# A minibinder against a tRNA-specific adenosine deaminase

The target is a tRNA-specific adenosine deaminase from Parcubacteria group bacterium ADurb.Bin216, possibly a single domain of it.

Target sequence: MSKDLWFYSIALAVSKQSKCLSRQIGAILVRDDSVIAQGYNGPARGIPHCDTRHIIDPHLYNTNMVFSGVRCPRHDLGFNSGEGLHLCIAAHAERNCIANAARNGVCTLNTTMYLTCEVPCKDCLSEIINAGITELVVTSKDGYDSMGEFILSHSDLVVRVYGDKL

Starting binder, 77 residues: GRRLSLSELRREIRESFKNENYKRWYQLVKQVAEKAREEGYTKRMESILKMAKDLFKEAYEKYKKKGKEREFMRSLR

Predicted starting complex, target first:
Amino acid sequence: MSKDLWFYSIALAVSKQSKCLSRQIGAILVRDDSVIAQGYNGPARGIPHCDTRHIIDPHLYNTNMVFSGVRCPRHDLGFNSGEGLHLCIAAHAERNCIANAARNGVCTLNTTMYLTCEVPCKDCLSEIINAGITELVVTSKDGYDSMGEFILSHSDLVVRVYGDKL
Amino acid sequence: GRRLSLSELRREIRESFKNENYKRWYQLVKQVAEKAREEGYTKRMESILKMAKDLFKEAYEKYKKKGKEREFMRSLR
């Protein structure tokens, strides 16, 4: 098994802990072939996860949601993928991975981050760069926006796609 | 730990809410959501979650009229 496949499988296992009803994304940090931090997308610790949030979130009570517990609030309100993001309270896997490293006193300099998704948004890219992460491995570079391209053109961060078919 | 059946979850969700044990109520609601992730969403699970939502919505409005909705929300913790 190649190292890319091996680390992808670990990041994928991490993503299975996500209770997001839209996408389950995992991230790991690796230094010297050791996983030193991990994170999946979800709300902050103690904050209701999306699988039950809509039952207890009054912000959603005046919606046409017939039922809930298995559908993302954005989907129940008719938003397409990438739309209605103002209703999402989940933090991205990338950011949670970095925050987990910070809370555990783990240095993030000169590490590789492996993701189970495509190139992150500009906000996540900025945090990855500021954390001193030097390599980012993603499933695809397709759909990469120009604002992320501008950020990366001024950084030493290496972004590459997994070397093997996943 | 023995996992509760859906029938037991429905009863315990209703009883815990009636007794104002909102922390336990919410823990039970999360168990139904977990079963849905593991086993797939069913009409029985939908019925239980709708009942849970109706209970919470009604109580939330009562606490809101008293200006205690924040305290009520925190009681789930």
């Amino acid at each position: 098994m190649s190292k890319d496949l091996w680390f992808y499988s670990i990041a994928l296992a991490v993503s299975k802990q996500s209770k997001c009803l839209s996408r389950q994304i995992g991230a790991i940090l690796v230094r010297d072939d050791s996983v030193i931090a991990q994170g999946y997308n979800g709300p902050a610790r103690g904050i209701p996860h999306c699988d039950t949030r809509h039952i207890i979130d009054p912000h959603l009570y005046n919606t046409n949601m017939v039922f809930s517990g298995v559908r993302c609030p954005r989907h129940d309100l008719g938003f397409n993928s990438g739309e209605g993001l103002h209703l999402c309270i989940a933090a991205h896997a990338e950011r949670n991975c970095i925050a987990n490293a910070a809370r555990n006193g783990v240095c993030t300099l000169n590490t590789t981050m492996y993701l189970t998704c495509e190139v992150p948004c500009k906000d996540c890219l900025s945090e990855i760069i500021n954390a001193g992460i030097t390599e980012l491995v993603v499933t695809s570079k397709d759909g990469y926006d120009s604002m992320g391209e501008f950020i990366l053109s001024h950084s030493d961060l290496v972004v590459r796609v997994y070397g093997d078919k996943l | 730990g023995r996992r509760l059946s859906l029938s037991e979850l429905r009863r315990e969700i209703r009883e815990s809410f009636k007794n104002e044990n909102y922390k336990r109520w919410y823990q039970l609601v999360k168990q139904v959501a977990e079963k849905a992730r593991e086993e797939g969403y069913t009409k029985r699970m939908e019925s239980i979650l709708k009942m849970a939502k109706d209970l919470f919505k009604e109580a939330y409005e009562k606490y809101k009229k008293k200006g205690k909705e924040r305290e009520f929300m925190r009681s789930l913790r």

The site centers on the target's helical residues D51, T52, I55 and I56, with loop residues K19, P58, Y61 and V70 nearby. The binder meets it mainly through helices 2 and 3. Every complex here is a computed model, and every binding outcome is a prediction rather than a measurement.

Each design is compared with the parent sequence, meaning the best so far. Substitutions are always in the binder, and target residues are identified as such.

## 1. L76F

Q: L76, in helix 4, packs against target I56. What does L76F do?

A: The design is predicted to bind worse. F76 still meets target I56, but binder M73 loses contact with target P58. The bulkier ring may disturb the seating of helix 4 without finding a new partner.

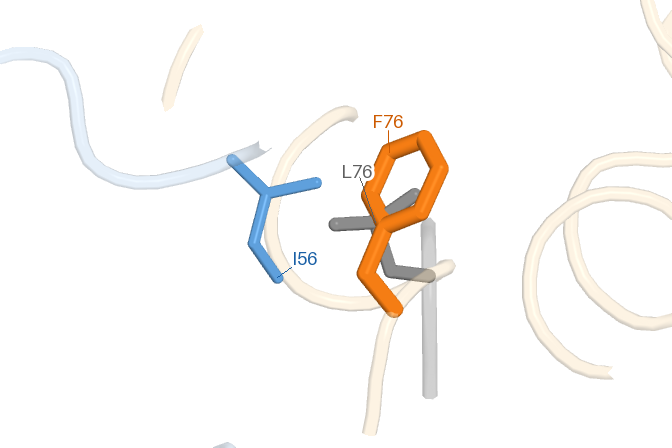
L76F beside target I56, with the old side chain gray, the new one orange and target residues blue. Dashes in these pictures mark polar contacts in a single prediction; the text goes by what most predictions agree on, which may be fewer bonds.

## 2. K50V

Q: K50, in helix 3, only grazes target F67. How does K50V compare?

A: Predicted binding is about the same. V50 makes no lasting contact with the target, and the lysine probably had little to give up. The parent sequence stays.

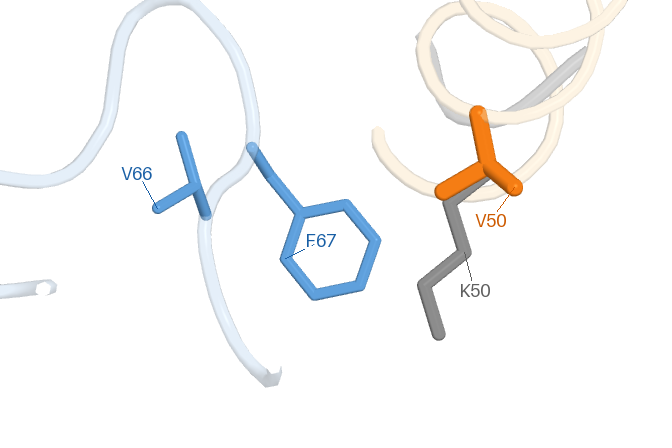
K50V with target V66 and F67.

## 3. A33I

Q: A33, in helix 2, rests against target D51. What follows from A33I?

A: This design is predicted to bind far better and becomes the parent sequence. I33 packs on both D51 and T52 of the target. Binder Y41 gains a hydrogen bond to target D51, and binder K53 bonds to the backbone of target H54 and L60, although binder Y26 loses its bond to target T52. Isoleucine likely fills space that alanine left open, settling both helices against the site.

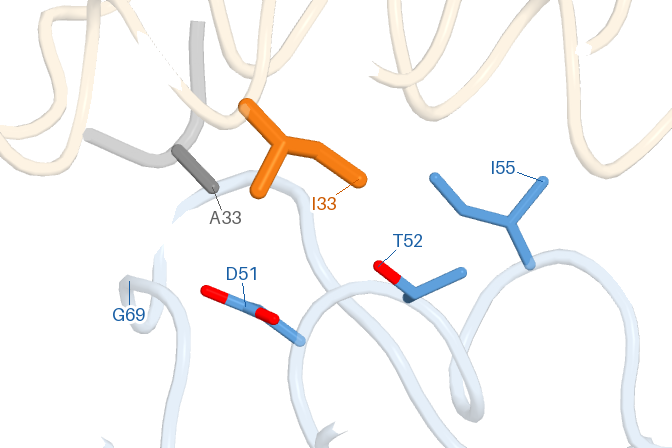
A33I with target D51, T52, I55 and G69.

## 4. E46S

Q: E46, in helix 3, brushes target M65, V66, F67, G69 and V70. What happens with E46S?

A: The prediction hardly moves, so the parent sequence stays. S46 packs against target F67, apparently an even trade for several glancing contacts.

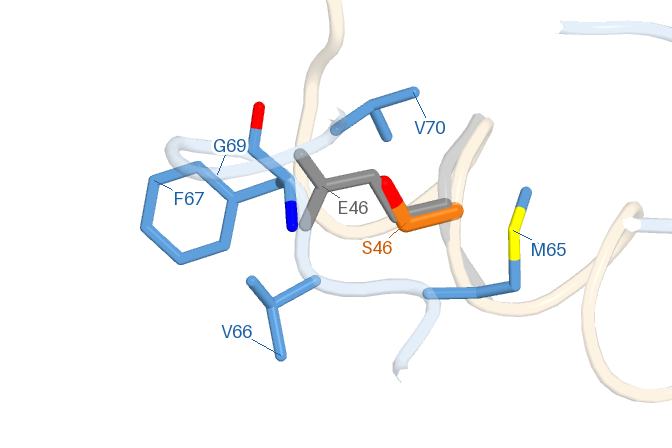
E46S with target M65, V66, F67, G69 and V70.

## 5. F56K

Q: Binder F56, in helix 3, lies against target I56. What is the effect of F56K?

A: The design is predicted to bind far worse. The model finds no reliable placement for the binder, so its contacts cannot be read. A flexible, charged chain is presumably a poor replacement for a flat ring against isoleucine.

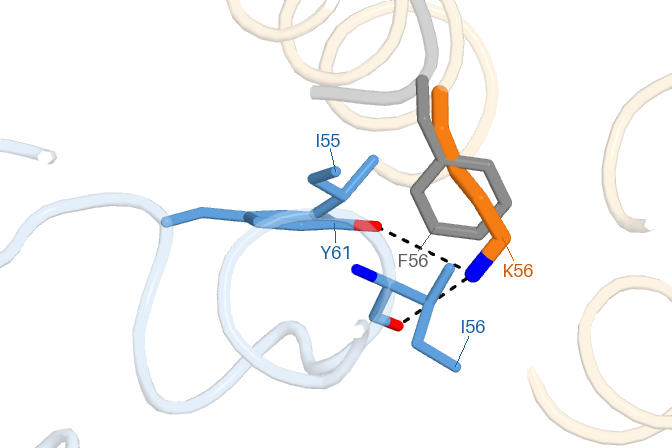
F56K with target I55, I56 and Y61.

## 6. I33V, Y41K, E46T

Q: I33 packs on target D51 and T52. Y41, in a loop, hydrogen-bonds to target D51 and packs on target V70, while E46 skims the target's 65–70 stretch. How do I33V, Y41K and E46T fare together?

A: Together they are predicted to bind far worse. V33 keeps both partners and adds target F67, but K41 only brushes target F67 and S68, and T46 holds no contact. Binder K53 also lets go of target H54. Losing the tyrosine's contacts is a plausible cause, though the three effects cannot be separated.

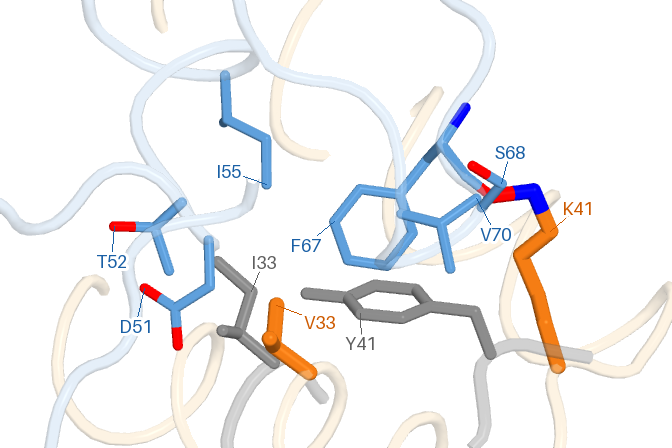
I33V and Y41K with target D51, T52, F67, S68 and V70.

## 7. E46T, K50E, E71R

Q: E46 still skims the target, K50 now packs on target V66, and E71, in helix 4, has no regular partner there. What comes of E46T, K50E and E71R?

A: The design is predicted to bind better, and all three substitutions enter the parent sequence. T46 packs on target M65 and V66. E50 packs on target N64 and V66 and hydrogen-bonds to the backbone of target M65. R71 stays clear of the target, and binder M73 loses target P58. A closer fit along target 64–66 is the likely gain, but no single substitution can take the credit.

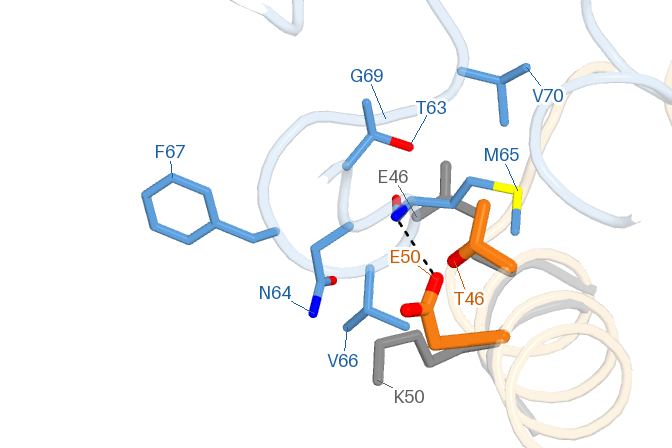
E46T and K50E with target N64, M65, V66 and F67.

## 8. Y26F

Q: Y26, in helix 2, packs against target T52 and I56. Y26F removes its hydroxyl; what results?

A: Binding is predicted to be worse. F26 keeps both contacts, and binder M73 regains target P58. The tyrosine has no hydrogen bond to the target in this parent sequence, so the contacts leave the decline unexplained.

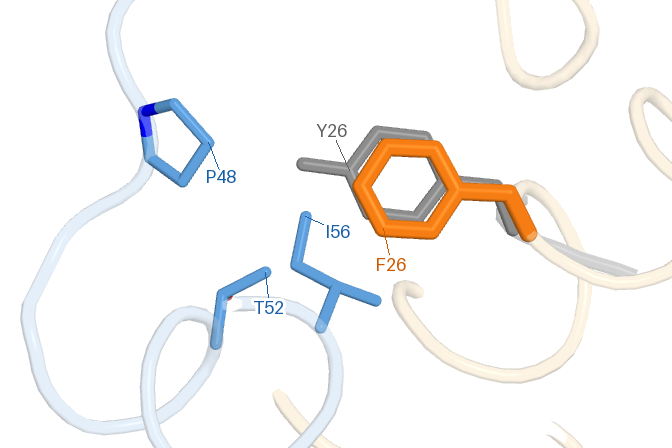
Y26F with target P48, T52 and I56.

## 9. Y26E

Q: Y26E puts an acidic chain where that same ring meets target T52 and I56. How does it do?

A: It is predicted to bind far worse. E26 only grazes target T52 and no longer reaches target I56. Binder Y41 loses its bond to target D51, and binder R37 comes close to the like charge of target K19. The ring's packing probably helps hold helix 2 in position.

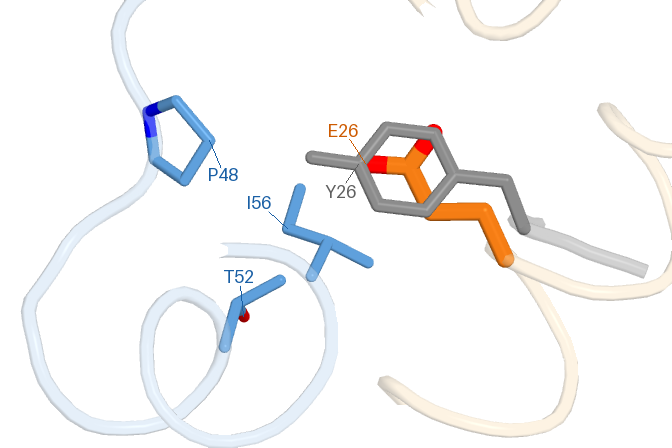
Y26E with target P48, T52 and I56.

## 10. R37K, F56S, Y60H

Q: R37, in helix 2, packs on target K19 and forms a salt bridge with target D51. In helix 3, F56 covers target I56 and Y60 meets target P58. What do R37K, F56S and Y60H bring?

A: The model predicts far worse binding. K37 keeps the salt bridge. S56 and H60 hydrogen-bond to target Y61 and to the backbone of target I55 and I56, respectively, and H60 still packs on target P58. However, the ring over target I56 is gone, as is binder Y41's bond to target D51. The added polar contacts seem unable to cover the losses, though the blame cannot be divided.

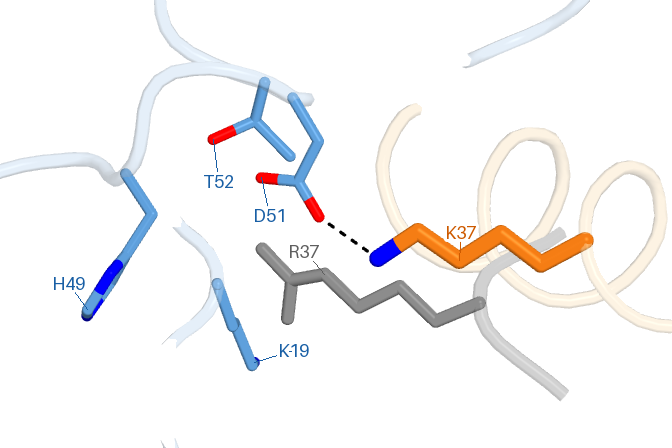
R37K with target K19, H49, D51 and T52.

## 11. L49A

Q: L49, in helix 3, packs against target I55 and M65. What does L49A change?

A: Predicted binding is essentially unchanged, and the parent sequence keeps leucine. A49 still touches both residues. Binder I33 loses target T52, while binder Y41 and M73 add packing on target D51 and P58. The helix may sit close enough here for a methyl group to suffice.

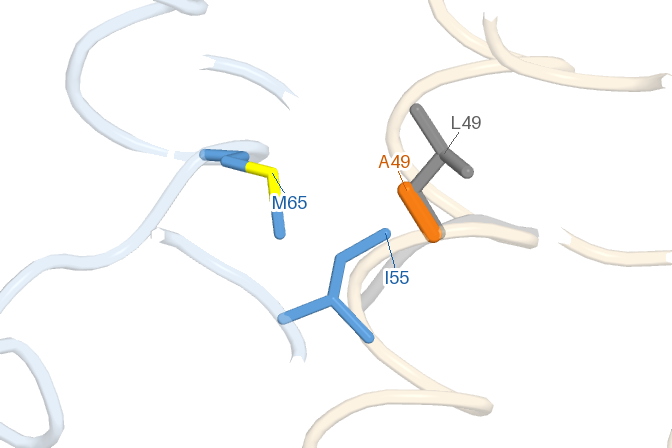
L49A with target I55 and M65.

## 12. R37H, K57D, Y60L

Q: R37 pairs with target D51, while K57 and Y60, in helix 3, lie against target Y61 and P58. Where do R37H, K57D and Y60L lead?

A: They give a design predicted to bind far worse. The binder shifts position: H37 now meets target Y40 and R45, L60 meets target L5, and D57 has no stable partner. Giving up the salt bridge and two packing contacts at once probably loosens the original placement.

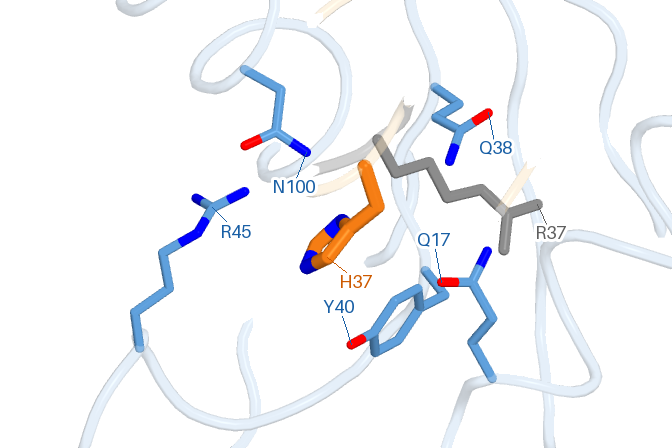
R37H, with the old binder overlaid on the new pose, near target Q38, Y40 and R45.

## 13. F56H

Q: F56H exchanges the phenyl ring against target I56 for a smaller, polar ring. What is the outcome?

A: The design is predicted to bind about as well as the parent sequence, which is retained. H56 still packs on target I56 and adds a hydrogen bond to target Y61, while binder K53 loses target H54. Set beside lysine and the serine-containing design, this suggests that a flat ring matters more than strict hydrophobicity.

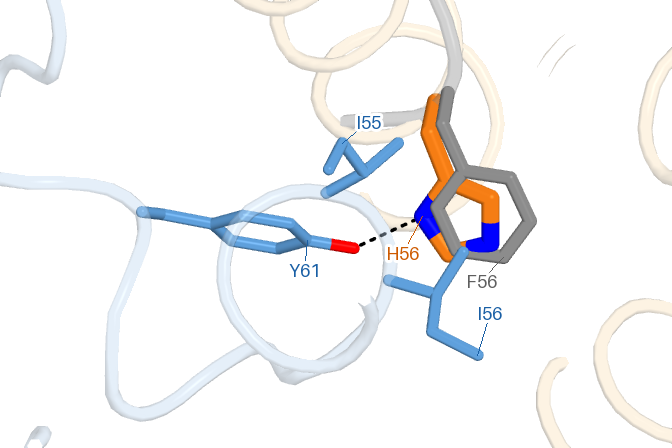
F56H with target I55, I56 and Y61.

## 14. L49M, E50P, K57G

Q: Along helix 3, L49 meets target I55 and M65, E50 holds target 64–66, and K57 packs on target Y61. How do L49M, E50P and K57G perform?

A: Far worse binding is predicted. M49 and G57 only graze the target, and P50 makes no lasting contact. Binder K53 loses its bonds to the backbone of target L60 and T63. Proline and glycine both tend to destabilize helices, so helix 3 itself may be compromised.

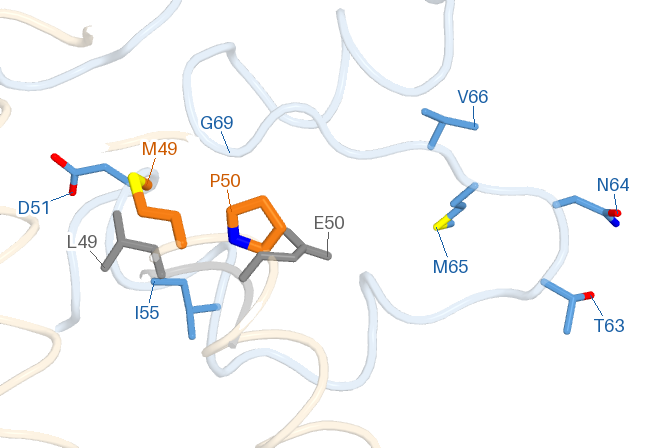
L49M and E50P with target I55, N64, M65 and V66.

## 15. I33V, T46E, E50L

Q: I33 packs on target D51, T52 and I55, while T46 and E50 lie along target 64–66. What happens with I33V, T46E and E50L?

A: This combination is predicted to bind far worse. V33 no longer reaches target I55, E46 only brushes target V66 and F67, and L50 has no steady partner. Binder Y41 loses its bond to target D51. Two parts of the interface appear to loosen together, so neither can be singled out.

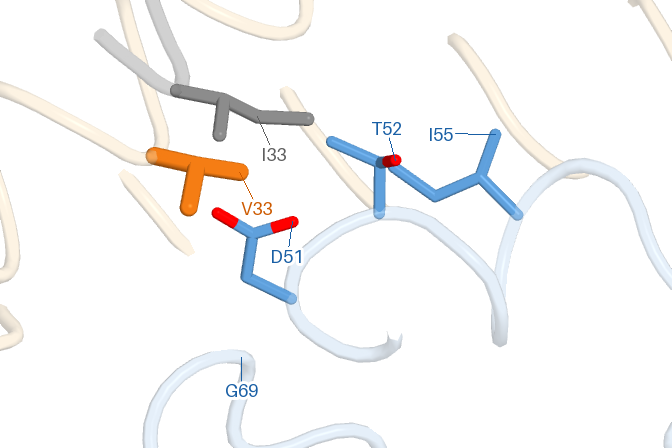
I33V with target D51, T52, I55 and G69.

## What this target wants

The best sequence overall is design 7, which carries A33I, E46T, K50E and E71R. It is predicted to bind far better than the start, with a confidently modeled interface.

Final sequence: GRRLSLSELRREIRESFKNENYKRWYQLVKQVIEKAREEGYTKRMTSILEMAKDLFKEAYEKYKKKGKERRFMRSLR

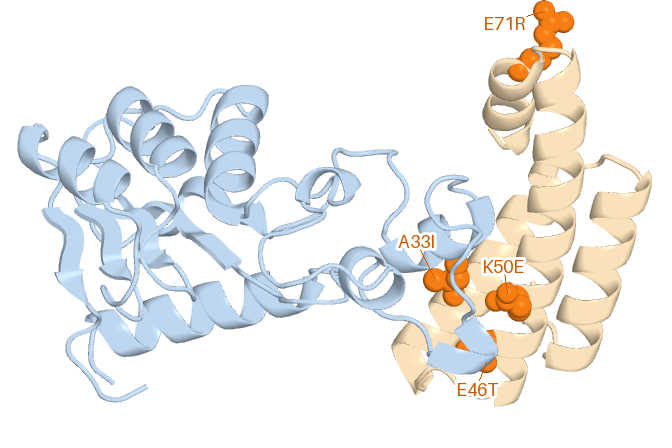
The final complex, with the target pale blue, the binder pale orange and side chains that differ from the start as orange spheres.

The predictions favor close packing over target T52, I55 and I56. On the binder, that means isoleucine rather than alanine at 33, tyrosine at 26, a ring such as phenylalanine or histidine at 56, and leucine rather than phenylalanine at 76. Position 49 accepts leucine or alanine. W25 and V29 also cover this patch but are never varied.

Around it, the favored model pairs binder R37 and Y41 with target D51, lays T46 and E50 along target 64–66, and sets K57 and Y60 against target Y61 and P58. Support for these choices comes from combined substitutions. Binder K53, also never varied, hydrogen-bonds to the backbone of target H54, L60 and T63.

The predictions argue against replacing the rings at 26 or 56 with charged chains, trading packing for extra hydrogen bonds and, more tentatively, putting proline or glycine into helix 3.